Changing a nanobody against an RloB domain-containing protein

An aspartate projects from a helix of the target, an RloB domain-containing protein from Clostridiaceae, and accepts hydrogen bonds from the backbone of the starting nanobody.

Target sequence: MAKLNRAGRKHKRNEGTKEAQPGNYLIVTEGTETEVNYFKNIKRIIESSFNNNIIVEKIELDVQGTARSTKVLVNEAIKKRSLKAYSEVWVVFDKDDNQDFDEAISLAKREGLNVAWSNECFELWLLLHFQDLKSAIGRNDYYSKLTTHFKNKNINDGKYNKNINNIFDITSEYVAAAIKRSNALMEDHKKSNIISETKMNPGTKVQDLVSELIQYIK

Starting binder: EVQLAESGGGLVEPGGSLRLSCAASGRDLIFMSMGWGRQAPGKQRELVATILIGGTTNYVDSVKGRFTISRDNAKNTVYLQMNSLKPEDTAVYYCNAKAIGPDYSPIDSWGQGTQVTVSS

A model of the two together, with the target as the first chain:
Amino acid sequence: MAKLNRAGRKHKRNEGTKEAQPGNYLIVTEGTETEVNYFKNIKRIIESSFNNNIIVEKIELDVQGTARSTKVLVNEAIKKRSLKAYSEVWVVFDKDDNQDFDEAISLAKREGLNVAWSNECFELWLLLHFQDLKSAIGRNDYYSKLTTHFKNKNINDGKYNKNINNIFDITSEYVAAAIKRSNALMEDHKKSNIISETKMNPGTKVQDLVSELIQYIK
Amino acid sequence: EVQLAESGGGLVEPGGSLRLSCAASGRDLIFMSMGWGRQAPGKQRELVATILIGGTTNYVDSVKGRFTISRDNAKNTVYLQMNSLKPEDTAVYYCNAKAIGPDYSPIDSWGQGTQVTVSS
Repeated sequence: MAKLNRAGRKHKRNEGTKEAQPGNYLIVTEGTETEVNYFKNIKRIIESSFNNNIIVEKIELDVQGTARSTKVLVNEAIKKRSLKAYSEVWVVFDKDDNQDFDEAISLAKREGLNVAWSNECFELWLLLHFQDLKSAIGRNDYYSKLTTHFKNKNINDGKYNKNINNIFDITSEYVAAAIKRSNALMEDHKKSNIISETKMNPGTKVQDLVSELIQYIK
Repeated sequence: EVQLAESGGGLVEPGGSLRLSCAASGRDLIFMSMGWGRQAPGKQRELVATILIGGTTNYVDSVKGRFTISRDNAKNTVYLQMNSLKPEDTAVYYCNAKAIGPDYSPIDSWGQGTQVTVSS
């Protein structure tokens, strides 16, 4: 089910003719500071010229011995959607060790939510700003590669960490490359007839949400 | 599409100050990352100061603490305040704008430049 309310109706986004107003967006993300900071940065830039139409919600999973499923994040997004009229609702989450990744994506789609997932993690989206990646790598390898790129380009004093407040700002120059590389990865999985998102590693759909949002900062 | 017009260059004695201005048109500053590059005779152009789309500033070491980049979004204008100028700062200074363009293709535009000369 796509959009259910009038107040969040999408505005025209054709950049070649006139400036479009953003609709009301709800972005619900899994509990890393990086994802939250990233989308809050975009929100702040957009809202310097528009009404406050973008809400980013962080939902922290319980880490004290009981893991929450990714479906819990999706159900919280559904609940929050019912509280206000939104034109688009996005959930952002990683594969990591989540056993219900494919099921959570399927549930979100059936409920009319958009999904910006990453396999293994959001750092894949960040890394694709600076390089291609064709094979799965470990989380520490993501941090190491990002640190190397940050050093080489003199970004954030050559340091990558999970809580950079201005993470969109300092990566925004490379966002076009990230979109292209992310789409190429997904096309490769399609050509290989890989259907399960769990098996699409590396793979990400964060570019879909980012493309949706950055149309308003063109 | 983005057009940049620099001004404020000139001749100044060592230890002096200048303020460069860059008037942008065709696109709002709030949607652009702006910078100042310089090209000394016989050298490659180098970016020396940037202010990113979200407001983060960066400087090369040779100007850090002496130069300050700023912007006035209402006037669509970027500034470079240059203090404690040295003969080594002599160059043509160019305004730079980077932005996300149509089809998400990057825009990277440069102005015509303004001469800064620091000499006794």

Numbering runs sequentially along each chain, without an antibody scheme. That aspartate is target Asp169, held by binder Ile53 through Thr56 in the CDR2 loop. In CDR1, binder Phe31 meets target Ile45 and Ile217, while in CDR3, binder Ile100 and Tyr104 cover target Val175, Ile179 and Ile214.

All structures here are predicted, and every outcome is computed from them rather than measured. Each step changes the incumbent, the best binder so far, and is judged against it.

1. Would F31K/G54W be predicted to help or hurt the interaction with the target? Result: Hurt, badly. The binder can no longer be placed reliably. Lysine brings charge to where Phe31 meets the target's nonpolar Ile45 and Ile217, and tryptophan may crowd the turn around target Asp169. Either could be responsible.

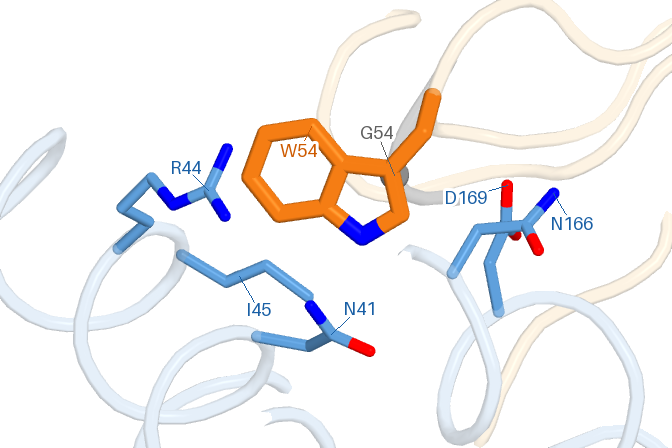
G54W near target Arg44, Ile45 and Asp169, with the old side chain in gray, the new in orange and target residues in blue. Dashes in these pictures mark polar contacts in a single prediction; a bond that most other predictions lack is treated as absent in the text.

2. Weaker or stronger in the model: the binder with F31W/G54D/I100D? Result: Much weaker. No dependable binding geometry emerges. Asp54 may repel target Asp169, and Asp100 puts a charge where isoleucine covers target Val175 and Ile214. The effect of the larger ring at 31 cannot be separated out.

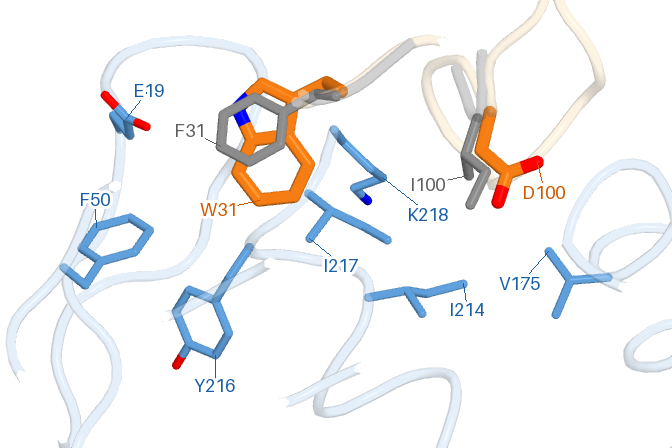
F31W/I100D laid onto the earlier design's pose, near target Phe50, Val175, Ile214 and Ile217.

3. If you tried F31L/L52M, what outcome for binding would you anticipate? Result: A predicted decline. Leu31 keeps target Ile217 but loses Ile45, while Met52 keeps leucine's partners. The smaller nonpolar footprint may outweigh a new hydrogen bond from the binder's Gly54 backbone to target Arg44.

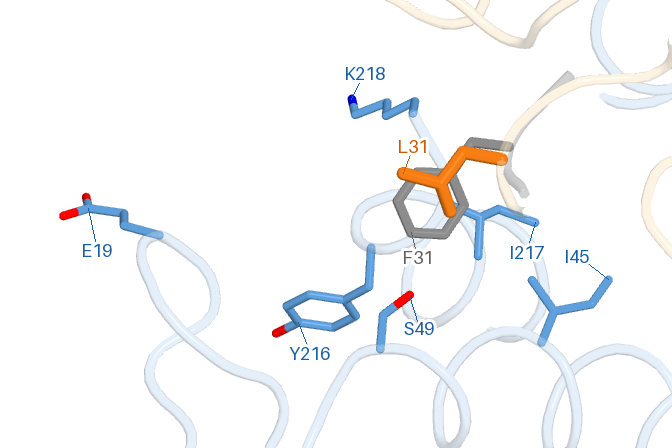
F31L beside target Ile45, Ser49 and Ile217.

4. Say what I30V/P106S does to the modelled interaction. Result: It tightens the interaction, and this variant becomes the incumbent. Both positions only graze the target, before and after, but binder Phe31 gains contact with target Ser49. The benefit may come indirectly, from the loops settling differently.

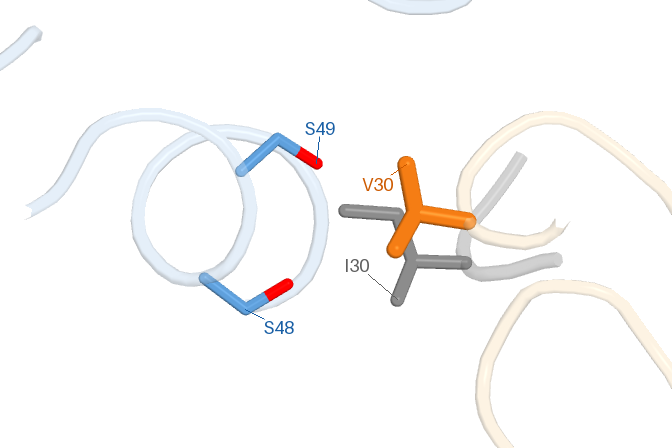
I30V near target Ser48 and Ser49.

5. Is the L52S/Y104F variant likely to gain or lose affinity? Result: It is predicted to lose a great deal. Its placement becomes uncertain. Serine probably cannot replace Leu52 against target Asp169 and Ile170, and phenylalanine lacks the hydroxyl that Tyr104 offers the backbone of target Ser211. The pairing leaves open which loss matters.

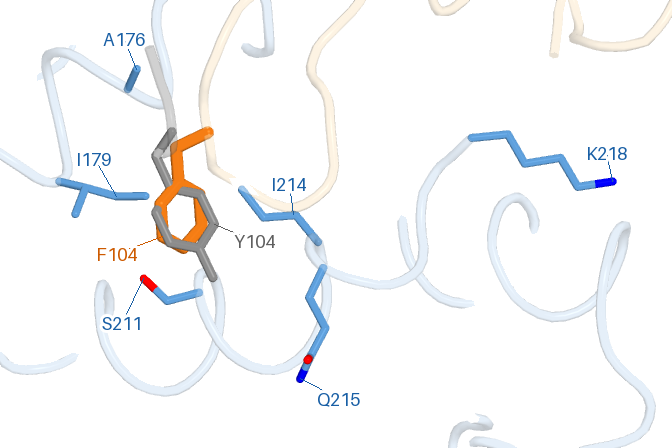
Y104F among target Ile179, Ser211 and Ile214.

6. What is your verdict on L52S/I100L/Y104F: a help, a hindrance or neither? Result: A major hindrance to predicted binding. Adding leucine at 100, by target Val175 and Ile214, does not rescue the previous pair, and the model again finds no convincing fit.

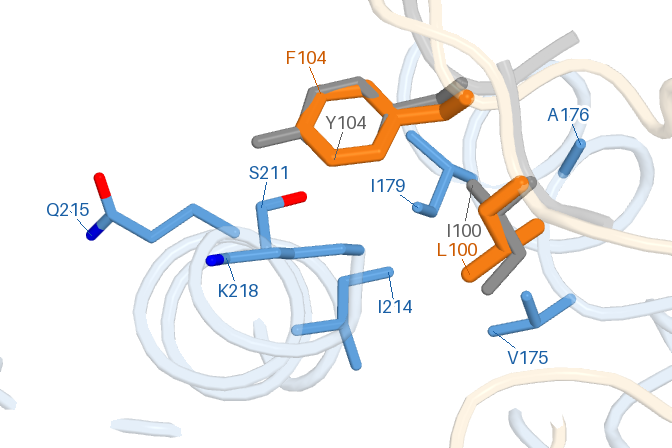
Y104F/I100L with target Val175, Ile179, Ser211 and Ile214.

7. Would I53F/G101A/S106D be expected to help or hurt the interaction? Result: Hurt, severely. Phe53 keeps target Ile45 and adds Phe168 and Ser172, while binder positions 101 and 106 lose only glancing contacts. These contacts do not explain the drop, though strain from the ring or from replacing a flexible glycine is possible.

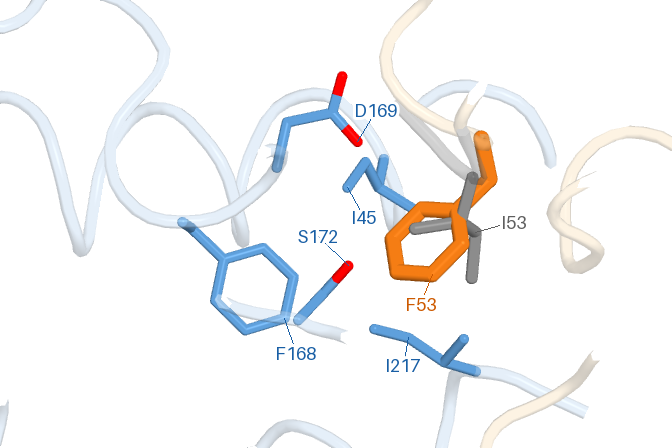
I53F near target Ile45, Phe168 and Ser172.

8. Weaker or stronger, as computed: the binder with L52F/I53L/K98R? Result: Weaker. Phe52 retains leucine's partners, Arg98 adds a salt bridge to target Glu173, and further contacts appear elsewhere. Yet Leu53 only brushes target Ile45, where isoleucine sits firmly, so shape at 53 may matter more than those gains.

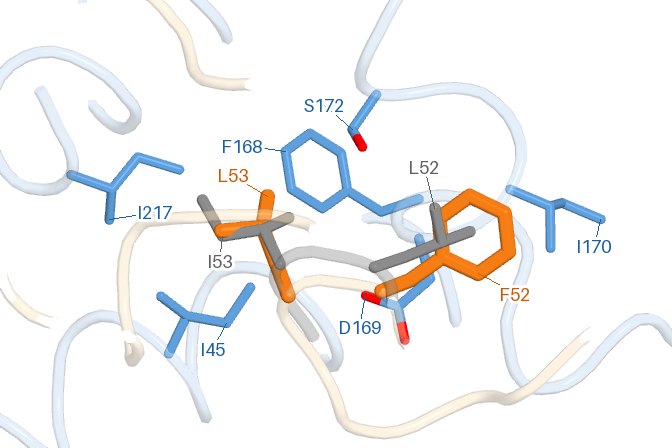
I53L/L52F beside target Ile45, Asp169 and Ile170.

9. What outcome for binding would you anticipate from M32L/I100L? Result: Essentially no predicted change, so the incumbent stays. Binder position 32 still has no lasting contact, and position 100 trades target Val175 and Ile214 for Ile217 and Lys218. Binder Tyr104 gains target Ala176 and Gln215 while binder Leu52 loses target Ile170, plausibly an even exchange.

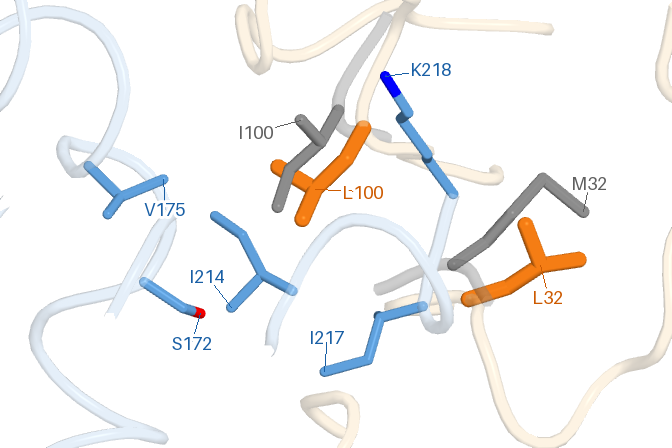
I100L/M32L with target Val175, Ile214, Ile217 and Lys218.

10. Say what K98Y/Y104W/S105D does to the predicted interaction. Result: It loosens the interaction. Tyr98 gains a hydrogen bond to the backbone of target Glu173, and Asp105 a salt bridge to target Lys180. Trp104 reaches target Lys218 but loses the hydrogen bond to Ser211. The new polar links may repay too little for a bulkier ring and the removal of positive charge beside Glu173.

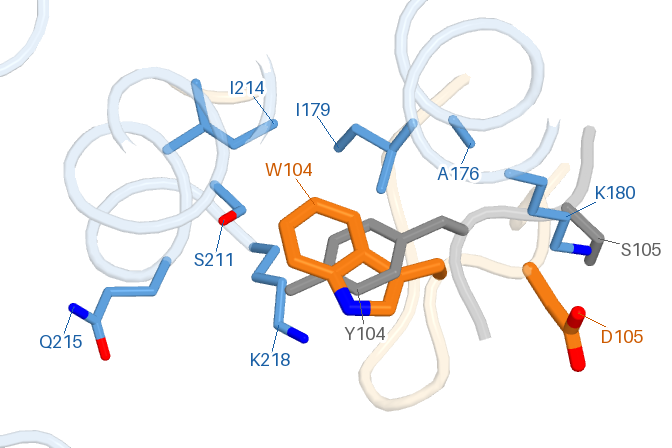
Y104W/S105D near target Ile179, Lys180, Ser211 and Lys218.

11. Assess whether D28I/I100L/Y104F is likely to gain or lose affinity. Result: A large predicted gain, making this the incumbent. Leu100 holds target Val175 and Ile214 and adds Ala176. Phe104 gives up the hydrogen bond and target Ile214, lying against Ile179, Ser211 and Gln215. The binder shifts: its Val30 meets target Ile217, its Met32 meets target Ser172 and Ile214, and its Phe31 leaves target Ser49 and Ile217. Position 28 makes no stable contact in either form. This reseating probably drives the gain, though no single change can claim it. Since I100L/Y104F also appears in step 6, suspicion there now falls on L52S.

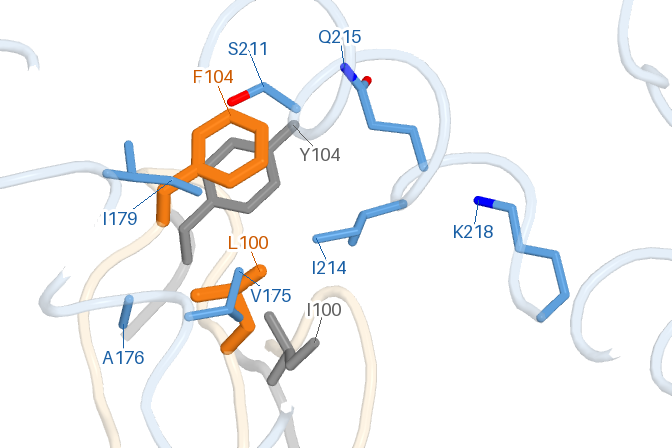
Y104F/I100L among target Val175, Ala176, Ile179, Ile214 and Gln215.

12. Is L52D/L100E/S106Y a help, a hindrance or neither for binding? Result: A severe hindrance in the prediction. The complex has no trustworthy arrangement. Asp52 would face the target's acidic Asp169 and Glu173, and Glu100 would bury charge against target Val175 and Ile214. Tyr106 adds bulk at a marginal contact, with unknown effect.

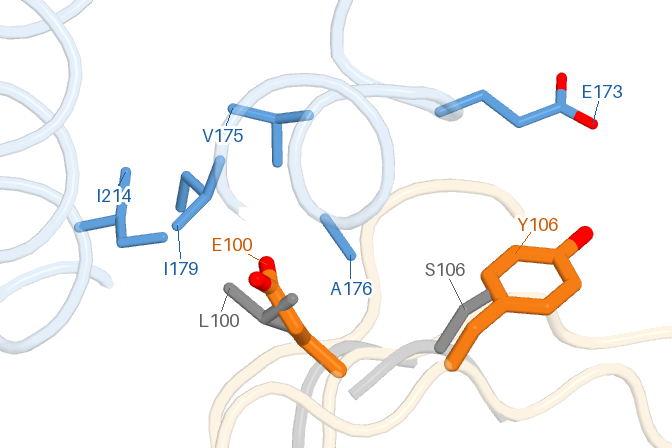
L100E/S106Y near target Glu173, Val175, Ala176 and Ile214.

13. Would V30W/S33A/G54N help or hurt the modelled interaction? Result: Hurt, greatly. The model cannot dock this variant with confidence. Tryptophan may be too large for valine's place against target Ile217, alanine cannot keep serine's hydrogen bond to target Glu173, and asparagine may distort the turn at target Asp169.

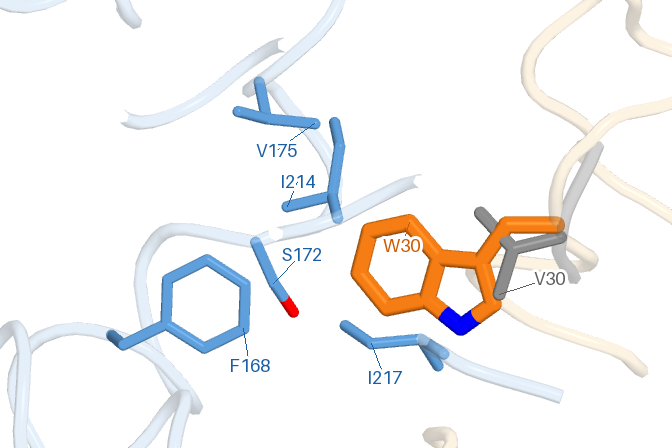
V30W with target Phe168, Ser172, Ile214 and Ile217.

14. Weaker or stronger by prediction: the binder with L29V/I53T? Result: Weaker. Val29 still meets target Gln215, but the smaller, more polar Thr53 keeps target Ile45 and loses Ile217. Binder Met32 and Leu100 also lose target Ile214 and Val175, respectively, suggesting a looser nonpolar core.

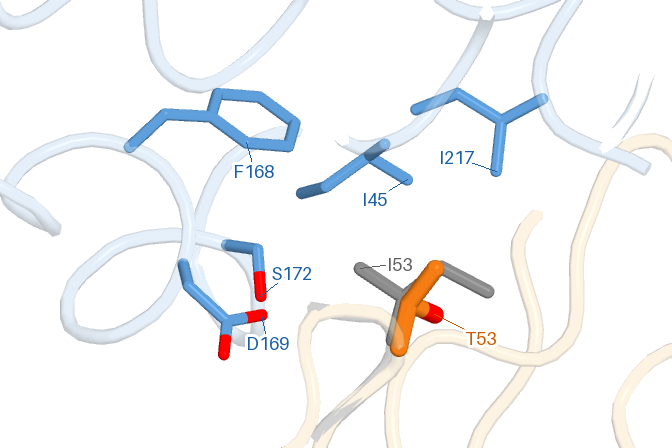
I53T beside target Ile45, Phe168 and Ile217.

15. If you tried S33E/S105Y, what would you expect for binding? Result: A computed decline. Glu33 replaces a hydrogen bond to target Glu173 with a nearby like charge, and Tyr105 finds no lasting partner. The binder moves, perhaps through repulsion, and its Phe31 gains contacts while its Met32 and Leu52 lose some.

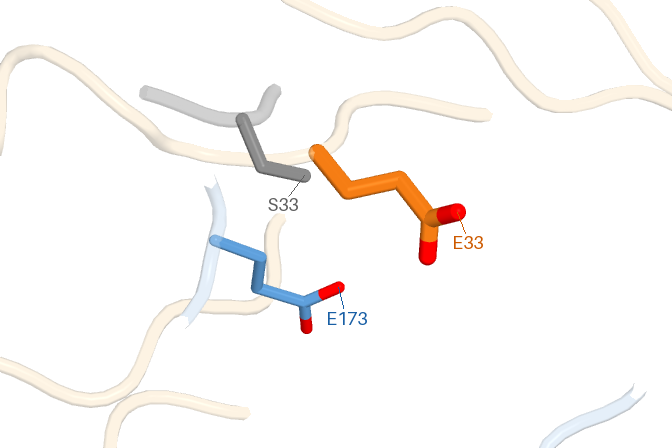
S33E beside target Glu173.

16. What does L29I/F104Y/S106A do to the computed interaction? Result: It loosens the interaction sharply. Ile29 loses target Gln215, and Ala106 loses a faint contact. Tyr104 keeps target Ile179 but leaves Ser211 and Gln215 for Ala176, Ile214 and Lys218, without regaining its hydrogen bond. The binder shifts, and its Val30 and Met32 lose the contacts won in step 11, which suggests that the reseating is undone.

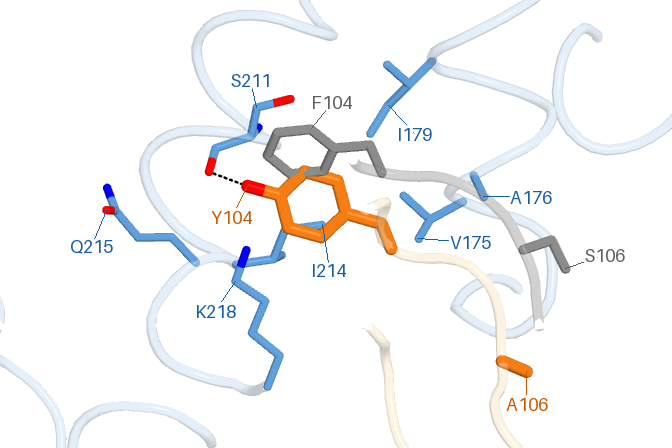
F104Y/S106A near target Ala176, Ile179, Ser211 and Gln215.

17. Is L52I/L100I likely to gain or lose affinity? Result: A large loss is predicted. Ile52 keeps target Asp169 and Glu173, but the backbones of binder Gly54 and Gly55 release Asp169. Ile100 retains target Ala176 and loses Val175 and Ile214. Isoleucine branches closer to the backbone than leucine, which may fit the present arrangement poorly at either site.

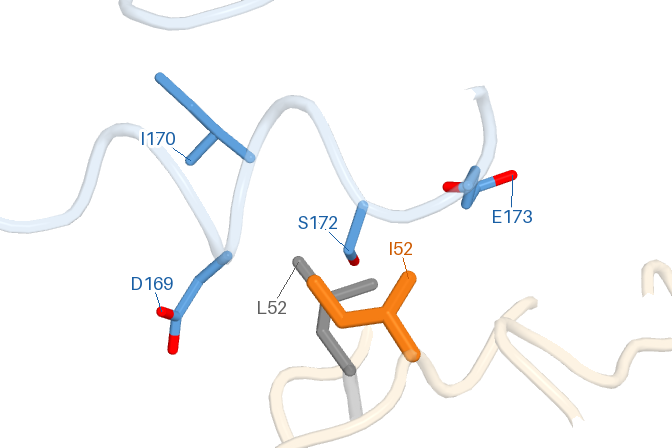
L52I with target Asp169, Ile170 and Glu173.

18. Your verdict on L52I/L100S: a help, a hindrance or neither? Result: A large predicted hindrance. Ser100 only skims target Val175 and Ala176, and Ile52 trades target Glu173 for Ile170. The binder shifts, and its Gly54, Gly55 and Thr56 lose their backbone hydrogen bonds to target Asp169. That grip suffers in both L52I variants, implicating this change without isolating it.

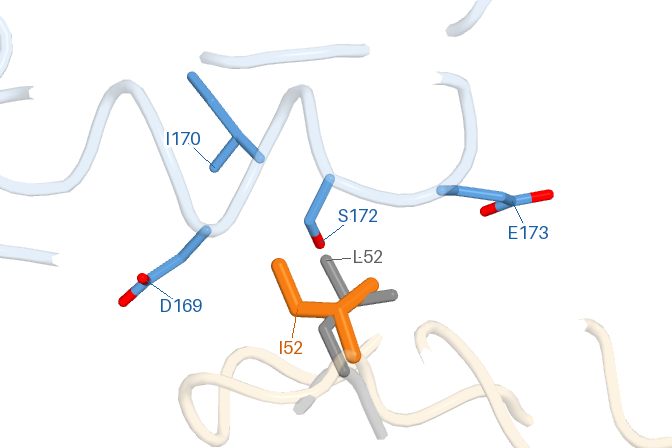
L52I near target Asp169, Ile170, Ser172 and Glu173.

The best design overall is the incumbent from step 11. It carries D28I/I30V/I100L/Y104F/P106S, has a confidently modelled interface and is predicted to bind far better than the start.

Final binder: EVQLAESGGGLVEPGGSLRLSCAASGRILVFMSMGWGRQAPGKQRELVATILIGGTTNYVDSVKGRFTISRDNAKNTVYLQMNSLKPEDTAVYYCNAKALGPDFSSIDSWGQGTQVTVSS

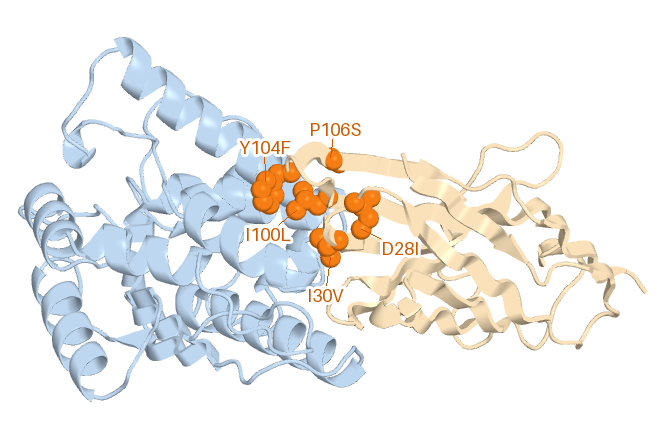
The whole final complex, with the target in pale blue, the binder in pale orange and side chains that differ from the start as orange spheres.

The predictions favor a polar grip beside a closely fitted nonpolar patch, although changes always come in groups, so each preference is an inference. For the grip, binder Gly54, Gly55 and Thr56 offer their backbones to target Asp169, with binder Leu52 alongside. Target Glu173 takes a hydrogen bond from the binder's small Ser33 and a salt bridge from its Lys98.

For the patch, the predictions favor binder Ile53 against target Ile45 and Ile217, binder Leu100 against target Val175, Ala176 and Ile214, and binder Phe104 against target Ile179, Ser211 and Gln215. The binder's nonpolar Leu29, Val30 and Met32 complete the surface.

They disfavor variants that put acids at binder positions 33, 52 or 100, replace Gly54, or set small polar residues at 52, 53 or 100. Even swaps between leucine and isoleucine call for caution, and added bulk or an extra salt bridge does not by itself promise better predicted binding.